# A Minibinder for the SsrA-Binding Protein

## The interface at a glance

We start with a helical minibinder of 69 residues, set against the SsrA-binding protein of Synechococcus sp.

Starting design: DAEEIFLALQMIDDYPEGIQKALSYFNENGFDMEEVEELLEEYSEATKAGDSSEQYEVLERLREIIEAR

Target: MAVDPNVKTLVDNRRARFEYDILETYEAGIQLTGTEVKSIRAGKANLQDAFALFRDGEAWLHNLHISPHDTASKVFNHDPTRRRKLLLHRREIDRLRGLVEQKGLTVVPLKLVLNRGWIKAHLGVARGKKLHDKRQAIKERQTQREIQRELKER

Computed backbone of the complex, before any changes:
């Protein structure tokens, strides 16, 4: 895949491509705070345990860890693991929700990028690879349980 | 310039300043302010309503206006 010269990778989830087959990709905005933007631009975020959920017609990114900004006070700083609303077109939210609810797939962030002035997430529609790795299988089941719990709370 | 505007609009804790920065940028650069002001009003209303798809549509339209130059 050719590198788009207008896109700069800020954080990469290399583990995801190892653990999953990525079937489709989407680009989404993220609602962030000022301290979160600063931390992401410094590369201080961890995508490894993050996944998207769908509730009330909106998409949310869970378990995205963005480290506190070094120079901001605790009062100004963000909660490192707060859930963050994703910015997607309505048709994309509807399609991704269907893939998660009806096909049992998972939506995970592959990287955070700076693209033409904003921070965006590249999302992957993911299916677990056939691995004998017990740790990967346990993680996938835990993620799916959390997704199903959110769906049932509706 | 333009990058700073979109980052500022993306920040949920300070988006009113982002709106003012965008207004200044578009006005100083000679864009059609009637359309820009309408879009930014729509962005503010979408933000208050929690309508992320509408927020995204407005942001993409603003980008299209800049890139059409």
């Amino acid at each position: 895949m050719a590198v788009d010269p207008n896109v700069k990778t800020l954080v990469d989830n290399r583990r995801a491509r190892f653990e999953y087959d990525i079937l489709e990709t989407y680009e989404a905005g993220i609602q962030l705070t000022g301290t979160e933007v600063k931390s992401i631009r410094a590369g201080k975020a961890n995508l490894q345990d993050a996944f998207a959920l769908f509730r009330d017609g909106e998409a949310w990114l869970h378990n995205l860890h963005i480290s506190p900004h070094d120079t901001a006070s605790k009062v100004f700083n963000h909660d490192p693991t707060r859930r963050r609303k994703l910015l997607l077109h309505r048709r994309e939210i509807d399609r991704l929700r269907g893939l998660v609810e009806q096909k049992g797939l998972t939506v995970v962030p592959l990287k955070l990028v700076l693209n033409r002035g904003w921070i965006k997430a590249h999302l992957g529609v993911a299916r677990g690879k056939k691995l004998h790795d017990k740790r990967q299988a346990i993680k996938e089941r835990q993620t799916q349980r959390e997704i199903q719990r959110e769906l049932k709370e509706r | 310039d333009a990058e700073e505007i979109f980052l500022a609009l993306q920040m949920i804790d300070d988006y009113p300043e982002g709106i003012q920065k965008a207004l200044s940028y578009f006005n100083e650069n000679g864009f059609d302010m009637e359309e820009v002001e309408e879009l930014l009003e729509e962005y503010s209303e979408a933000t208050k309503a929690g309508d992320s798809s509408e927020q995204y549509e407005v942001l993409e339209r603003l980008r299209e206006i800049i890139e059409a130059r």

Every structure and binding change here is a computational prediction; none comes from an experiment.

The binder's first helix lays Phe6 and Leu7 along target residues Gly117 to Ile119, while its Gln10 hydrogen-bonds to the target backbone. The following loop, Met11 to Asp13, runs beside target Leu32 to Gly34. The fourth helix crosses target Leu87, His89 and Trp118 and ends near target Arg116.

Each mutant is built from the best design so far, the incumbent, and compared with it. Mutations are always in the binder.

## The aromatic contact and the loops

Predicted affinity after Tyr56Phe stands about level with that of the starting design. On the fourth helix, either ring rests against target Leu87, Leu88, His89 and Trp118, so the hydroxyl seems to matter little in this setting. We keep tyrosine.

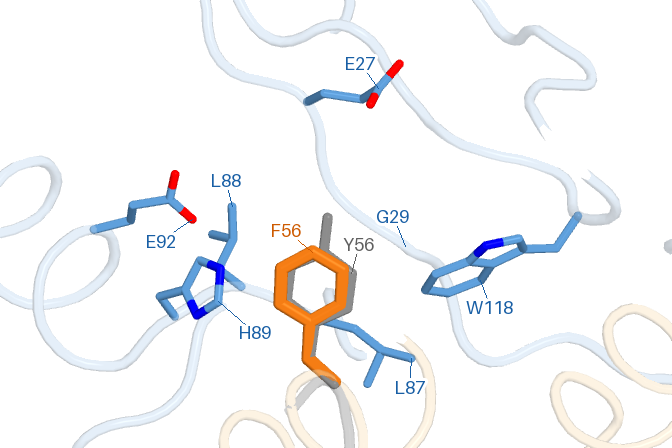
Tyr56Phe, with the old side chain gray, the new one orange and target residues, including Leu87, His89 and Trp118, blue. Each close-up shows one of several predicted models, with close polar atoms joined by dashes; a bond that most other predictions lack is treated as absent in the text.

Next is the Met11Thr mutant, which is predicted to bind less strongly than the incumbent. Methionine reaches from the loop to target Gly34 and Val37, whereas the short, branched threonine meets target Thr33 instead. The lost reach is a plausible cause, and methionine stays.

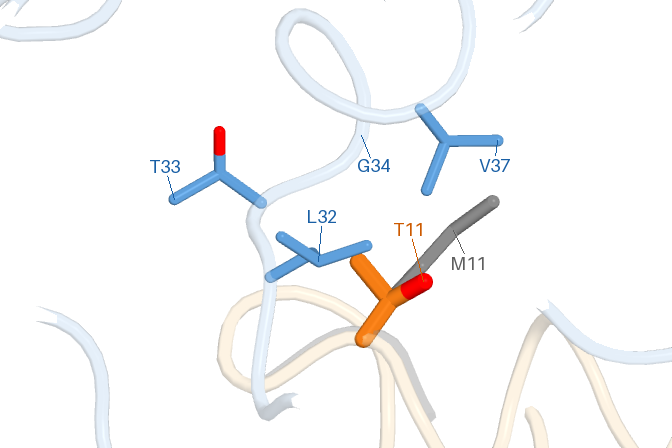
Met11Thr beside target Thr33, Gly34 and Val37.

The way I read the prediction, Asp51Trp is a non-event for binding. This loop aspartate forms a salt bridge with target Arg90 but also sits near the negative charge of target Glu58. Tryptophan gives up both attraction and repulsion and only grazes Glu58. Perhaps the effects cancel; the incumbent remains.

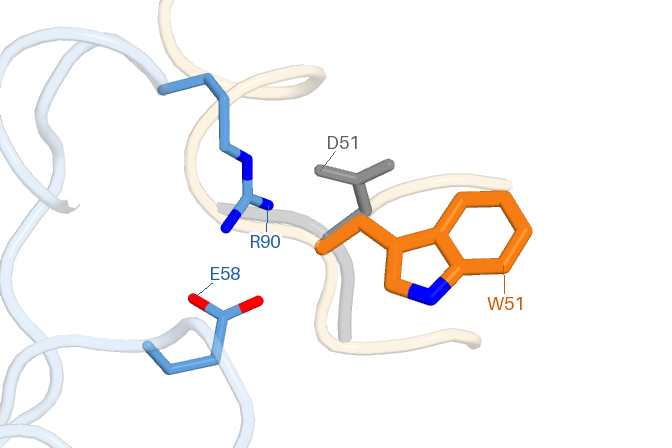
Asp51Trp with target Glu58 and Arg90.

## Around the fourth helix

Computed affinity after Glu64Asp stands slightly above the incumbent's. Neither acid holds a steady contact with the target from this fourth-helix position. Binder Gln10 gains contact with target Trp118, but it does so in the earlier mutants too, so the contacts leave this small gain unexplained. We carry Asp64 forward.

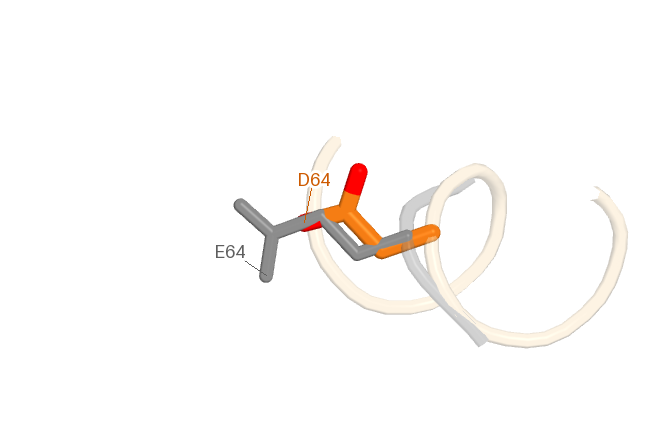
Glu64Asp, with no target residue near enough to draw.

The Glu3Asp + Gly50Asp + Ser53Met + Arg63Leu mutant is expected to bind far less strongly than the incumbent. It cannot be placed reliably on the target, so we have only the old contacts to go on. Binder Glu3 pairs with target Arg41, binder Gly50 hydrogen-bonds through its backbone to target Lys85, and binder Arg63 lies against target Arg116. Binder Ser53 hydrogen-bonds to the backbone of target Leu88 and Arg90, a job methionine is poorly equipped for. Still, we cannot blame any single mutation, and we drop the set.

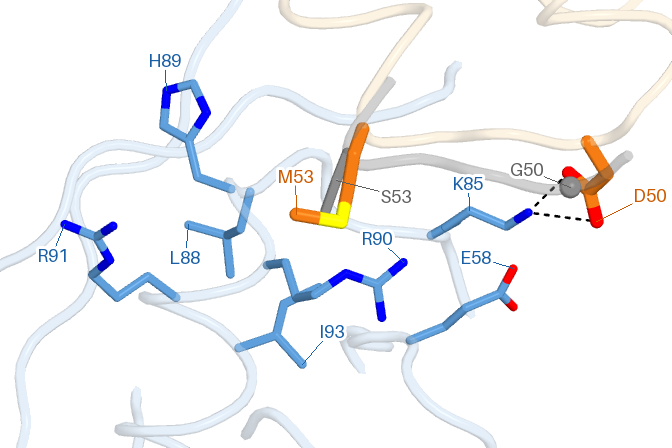
Ser53Met + Gly50Asp among target Glu58, Lys85, Leu88, His89 and Arg90.

## The loop after the first helix, and the target's His89

As modelled, Met11Glu is a loss for binding. Glutamate still touches target Gly34 but loses target Val37. It has nearly the length of methionine, so I suspect its charged tip is a poor match for that nonpolar surface. We keep methionine.

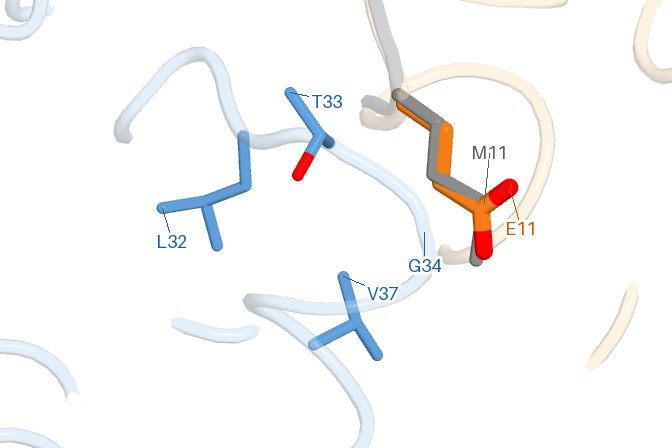
Met11Glu near target Leu32, Gly34 and Val37.

Predicted affinity after Ile12Pro + Arg63Gln falls below the incumbent's. Binder Ile12 shares a backbone hydrogen bond with target Leu32 and touches target Gln31 and Thr33. Proline, which has no amide hydrogen to donate, retains only Gln31. On the fourth helix, glutamine removes a positive charge near target Arg116 and Lys120 but makes little contact. The broken backbone pairing is my suspect, though the mutations are not separated. Neither is kept.

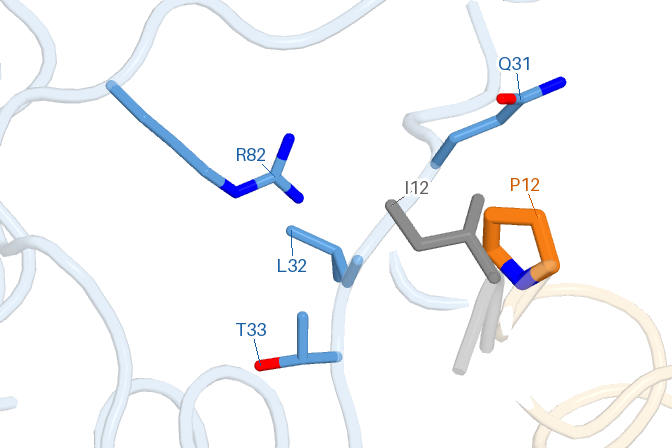
Ile12Pro alongside target Gln31, Leu32 and Thr33.

The Glu60Gln mutant is computed to bind less strongly than the incumbent. Glutamate on the fourth helix hydrogen-bonds to target His89, while the similarly sized glutamine scarcely brushes it. Binder Glu57 picks up a bond to that histidine, apparently without making up the difference. This suggests that the carboxylate at position 60 matters, and it stays.

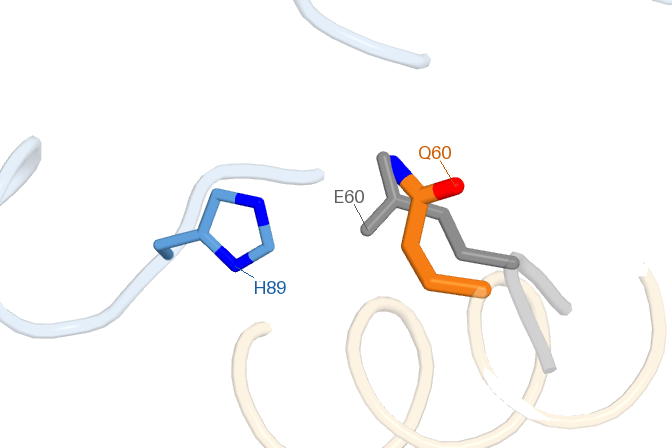
Glu60Gln facing target His89.

I read Met11Asn as a large loss for predicted binding. Asparagine hydrogen-bonds to the backbone of target Gly34, but binder Asp13 loses its own bond there, and the contact with target Val37 disappears. Threonine, glutamate and asparagine all give up Val37, which points to a need for nonpolar reach. The displaced bond may add to the cost here. Methionine stays.

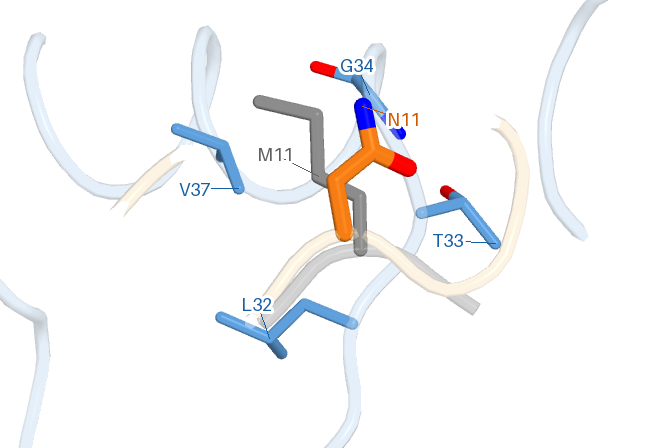
Met11Asn with target Thr33, Gly34 and Val37.

## The face of the first helix

Modelled affinity after Leu7Phe stands below the incumbent's. Leucine nestles against target Trp118 and Ile119; phenylalanine also reaches target Val37, Arg41 and Leu114. Although new salt bridges appear elsewhere, binder Met11 loses target Val37 and binder Asp51 loses its bridge to target Arg90. The larger ring may be crowding its neighbor and shifting the binder, so extra contacts need not help. We retain leucine.

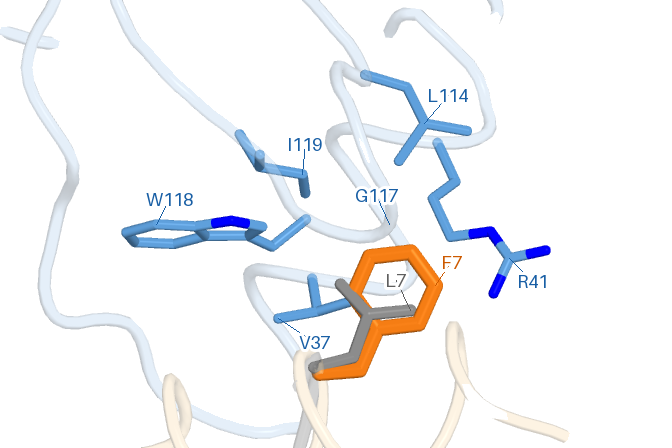
Leu7Phe among target Val37, Arg41, Leu114, Trp118 and Ile119.

## Along the fourth helix

The Tyr56Phe + Arg63Ala mutant is predicted to bind more strongly than the incumbent. Binder Phe56 keeps the neighbors that tyrosine has. Alanine removes a positive charge beside target Arg116 and Lys120, and binder Asp64 now forms a salt bridge with that arginine. Relief of repulsion is an appealing explanation, but Arg63Ala is not tested alone, so the credit belongs to the pair. Both go forward.

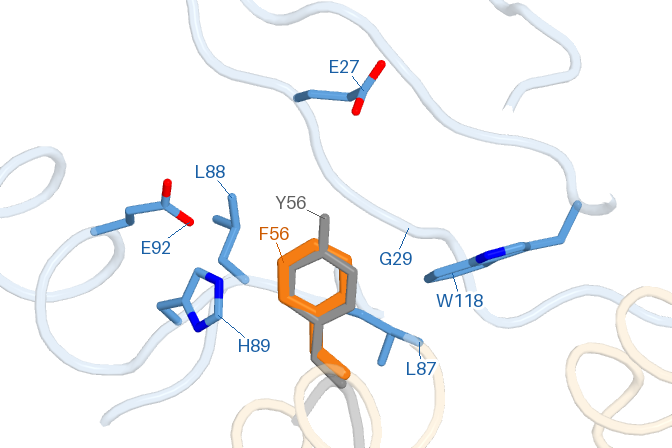
Tyr56Phe beside target Leu87, Leu88, His89 and Trp118.

By the prediction, Thr47Val + Ser52Gly + Glu54Arg + Leu59Phe is a gain for binding. Binder positions 47, on the third helix, and 54, on the fourth, have no lasting target contact before or after. Binder Gly52 gives up serine's contacts with target Lys85, Leu86 and Leu87 and uses its backbone to hydrogen-bond to target Glu58. Binder Phe59 leans on target Trp118, as leucine does. These contacts offer no clear explanation, and the whole set enters the incumbent.

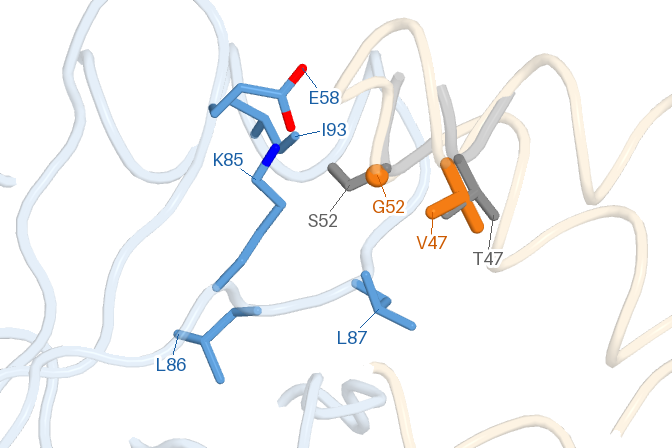
Ser52Gly + Thr47Val, shown with target Glu58, Lys85, Leu86 and Leu87.

Expected affinity after Glu67Asp stands below the incumbent's. Either acid forms a salt bridge with target Arg116 from the end of the helix. With the shorter one, however, contacts shift: binder Phe6 loses target Gly117, and binder Leu7 loses a contact it now has with target Arg41. Holding the bridge with less reach may pull the binder out of position. Glutamate stays.

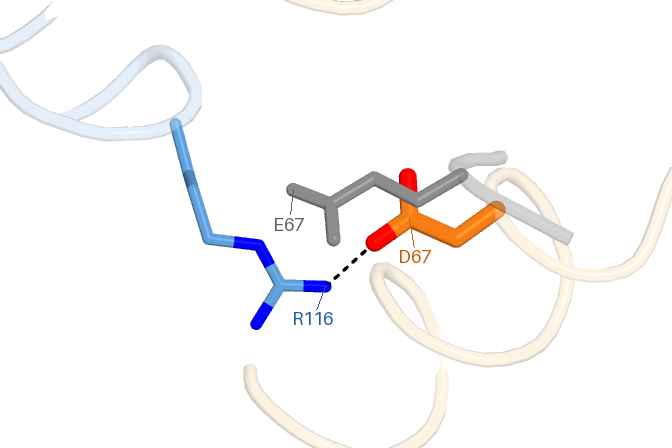
Glu67Asp opposite target Arg116.

The Phe56Tyr mutant is modelled as binding less strongly than the incumbent. The ring keeps its neighbors, and the restored hydroxyl even hydrogen-bonds to the backbone of target Glu27. Remember that these two residues are roughly tied in the starting design. Any cost of the hydroxyl, perhaps from shedding water, therefore seems to depend on the surrounding sequence. We keep phenylalanine.

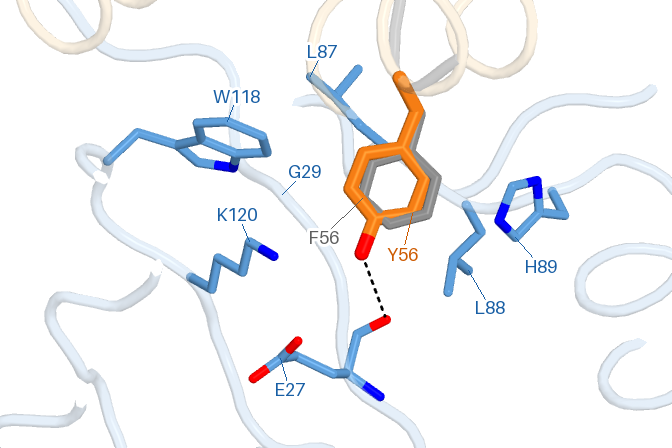
Phe56Tyr with target Glu27, Leu87, His89 and Trp118.

The way I see it, Phe59Leu is a non-event for predicted binding. Either side chain covers target Trp118, so a ring appears unnecessary here. That suggests the earlier four-mutation gain owes more to some combination of the other three. The incumbent keeps Phe59.

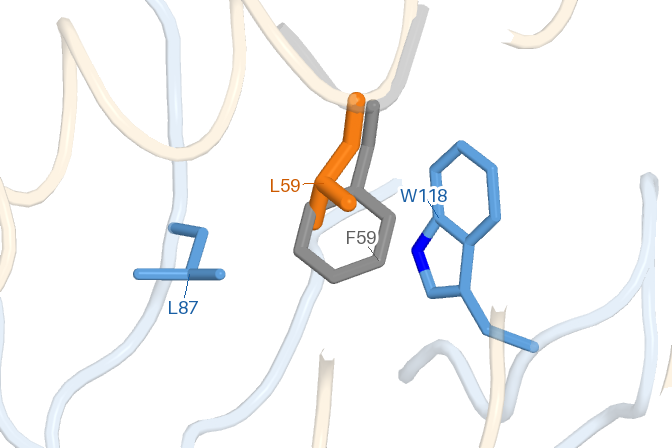
Phe59Leu next to target Leu87 and Trp118.

## The whole interface

The best design carries Thr47Val + Ser52Gly + Glu54Arg + Tyr56Phe + Leu59Phe + Arg63Ala + Glu64Asp. It is predicted to bind far better than the starting design, and its interface is modelled with confidence.

Final design: DAEEIFLALQMIDDYPEGIQKALSYFNENGFDMEEVEELLEEYSEAVKAGDGSRQFEVFERLADIIEAR

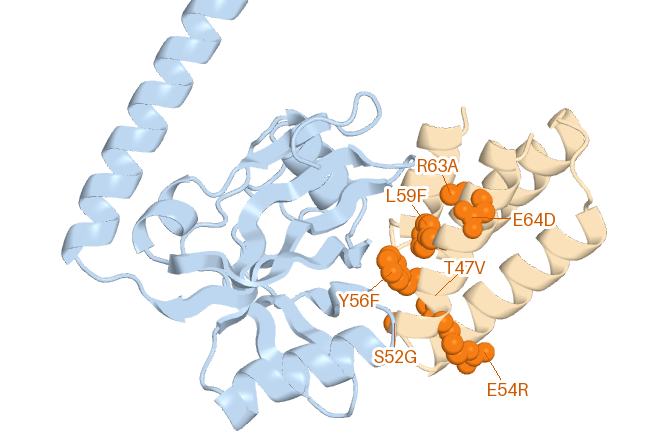
The final complex, with the target pale blue, the binder pale orange and side chains that differ from the start as orange spheres.

So what does this target want? Along the binder's first helix and loop, the predictions favor leucine over a larger ring at position 7, and methionine's long nonpolar chain over shorter or polar residues at 11. They favor preserving the backbone pairing of binder Gln10 and Ile12 with target Leu32, which argues against proline at 12.

On the fourth helix, they favor hydrophobic cover for target Trp118: phenylalanine at 56, at least in the final setting, and either leucine or phenylalanine at 59. Small residues at 52 and 53 accompany the best result, though neither is tested alone.

Finally, they favor acids toward the end of that helix: Glu60 for target His89, and Asp64 and Glu67 for target Arg116. They argue against neutralizing position 60 or shortening 67 and, more tentatively, for a small neutral residue in place of a positive charge at 63.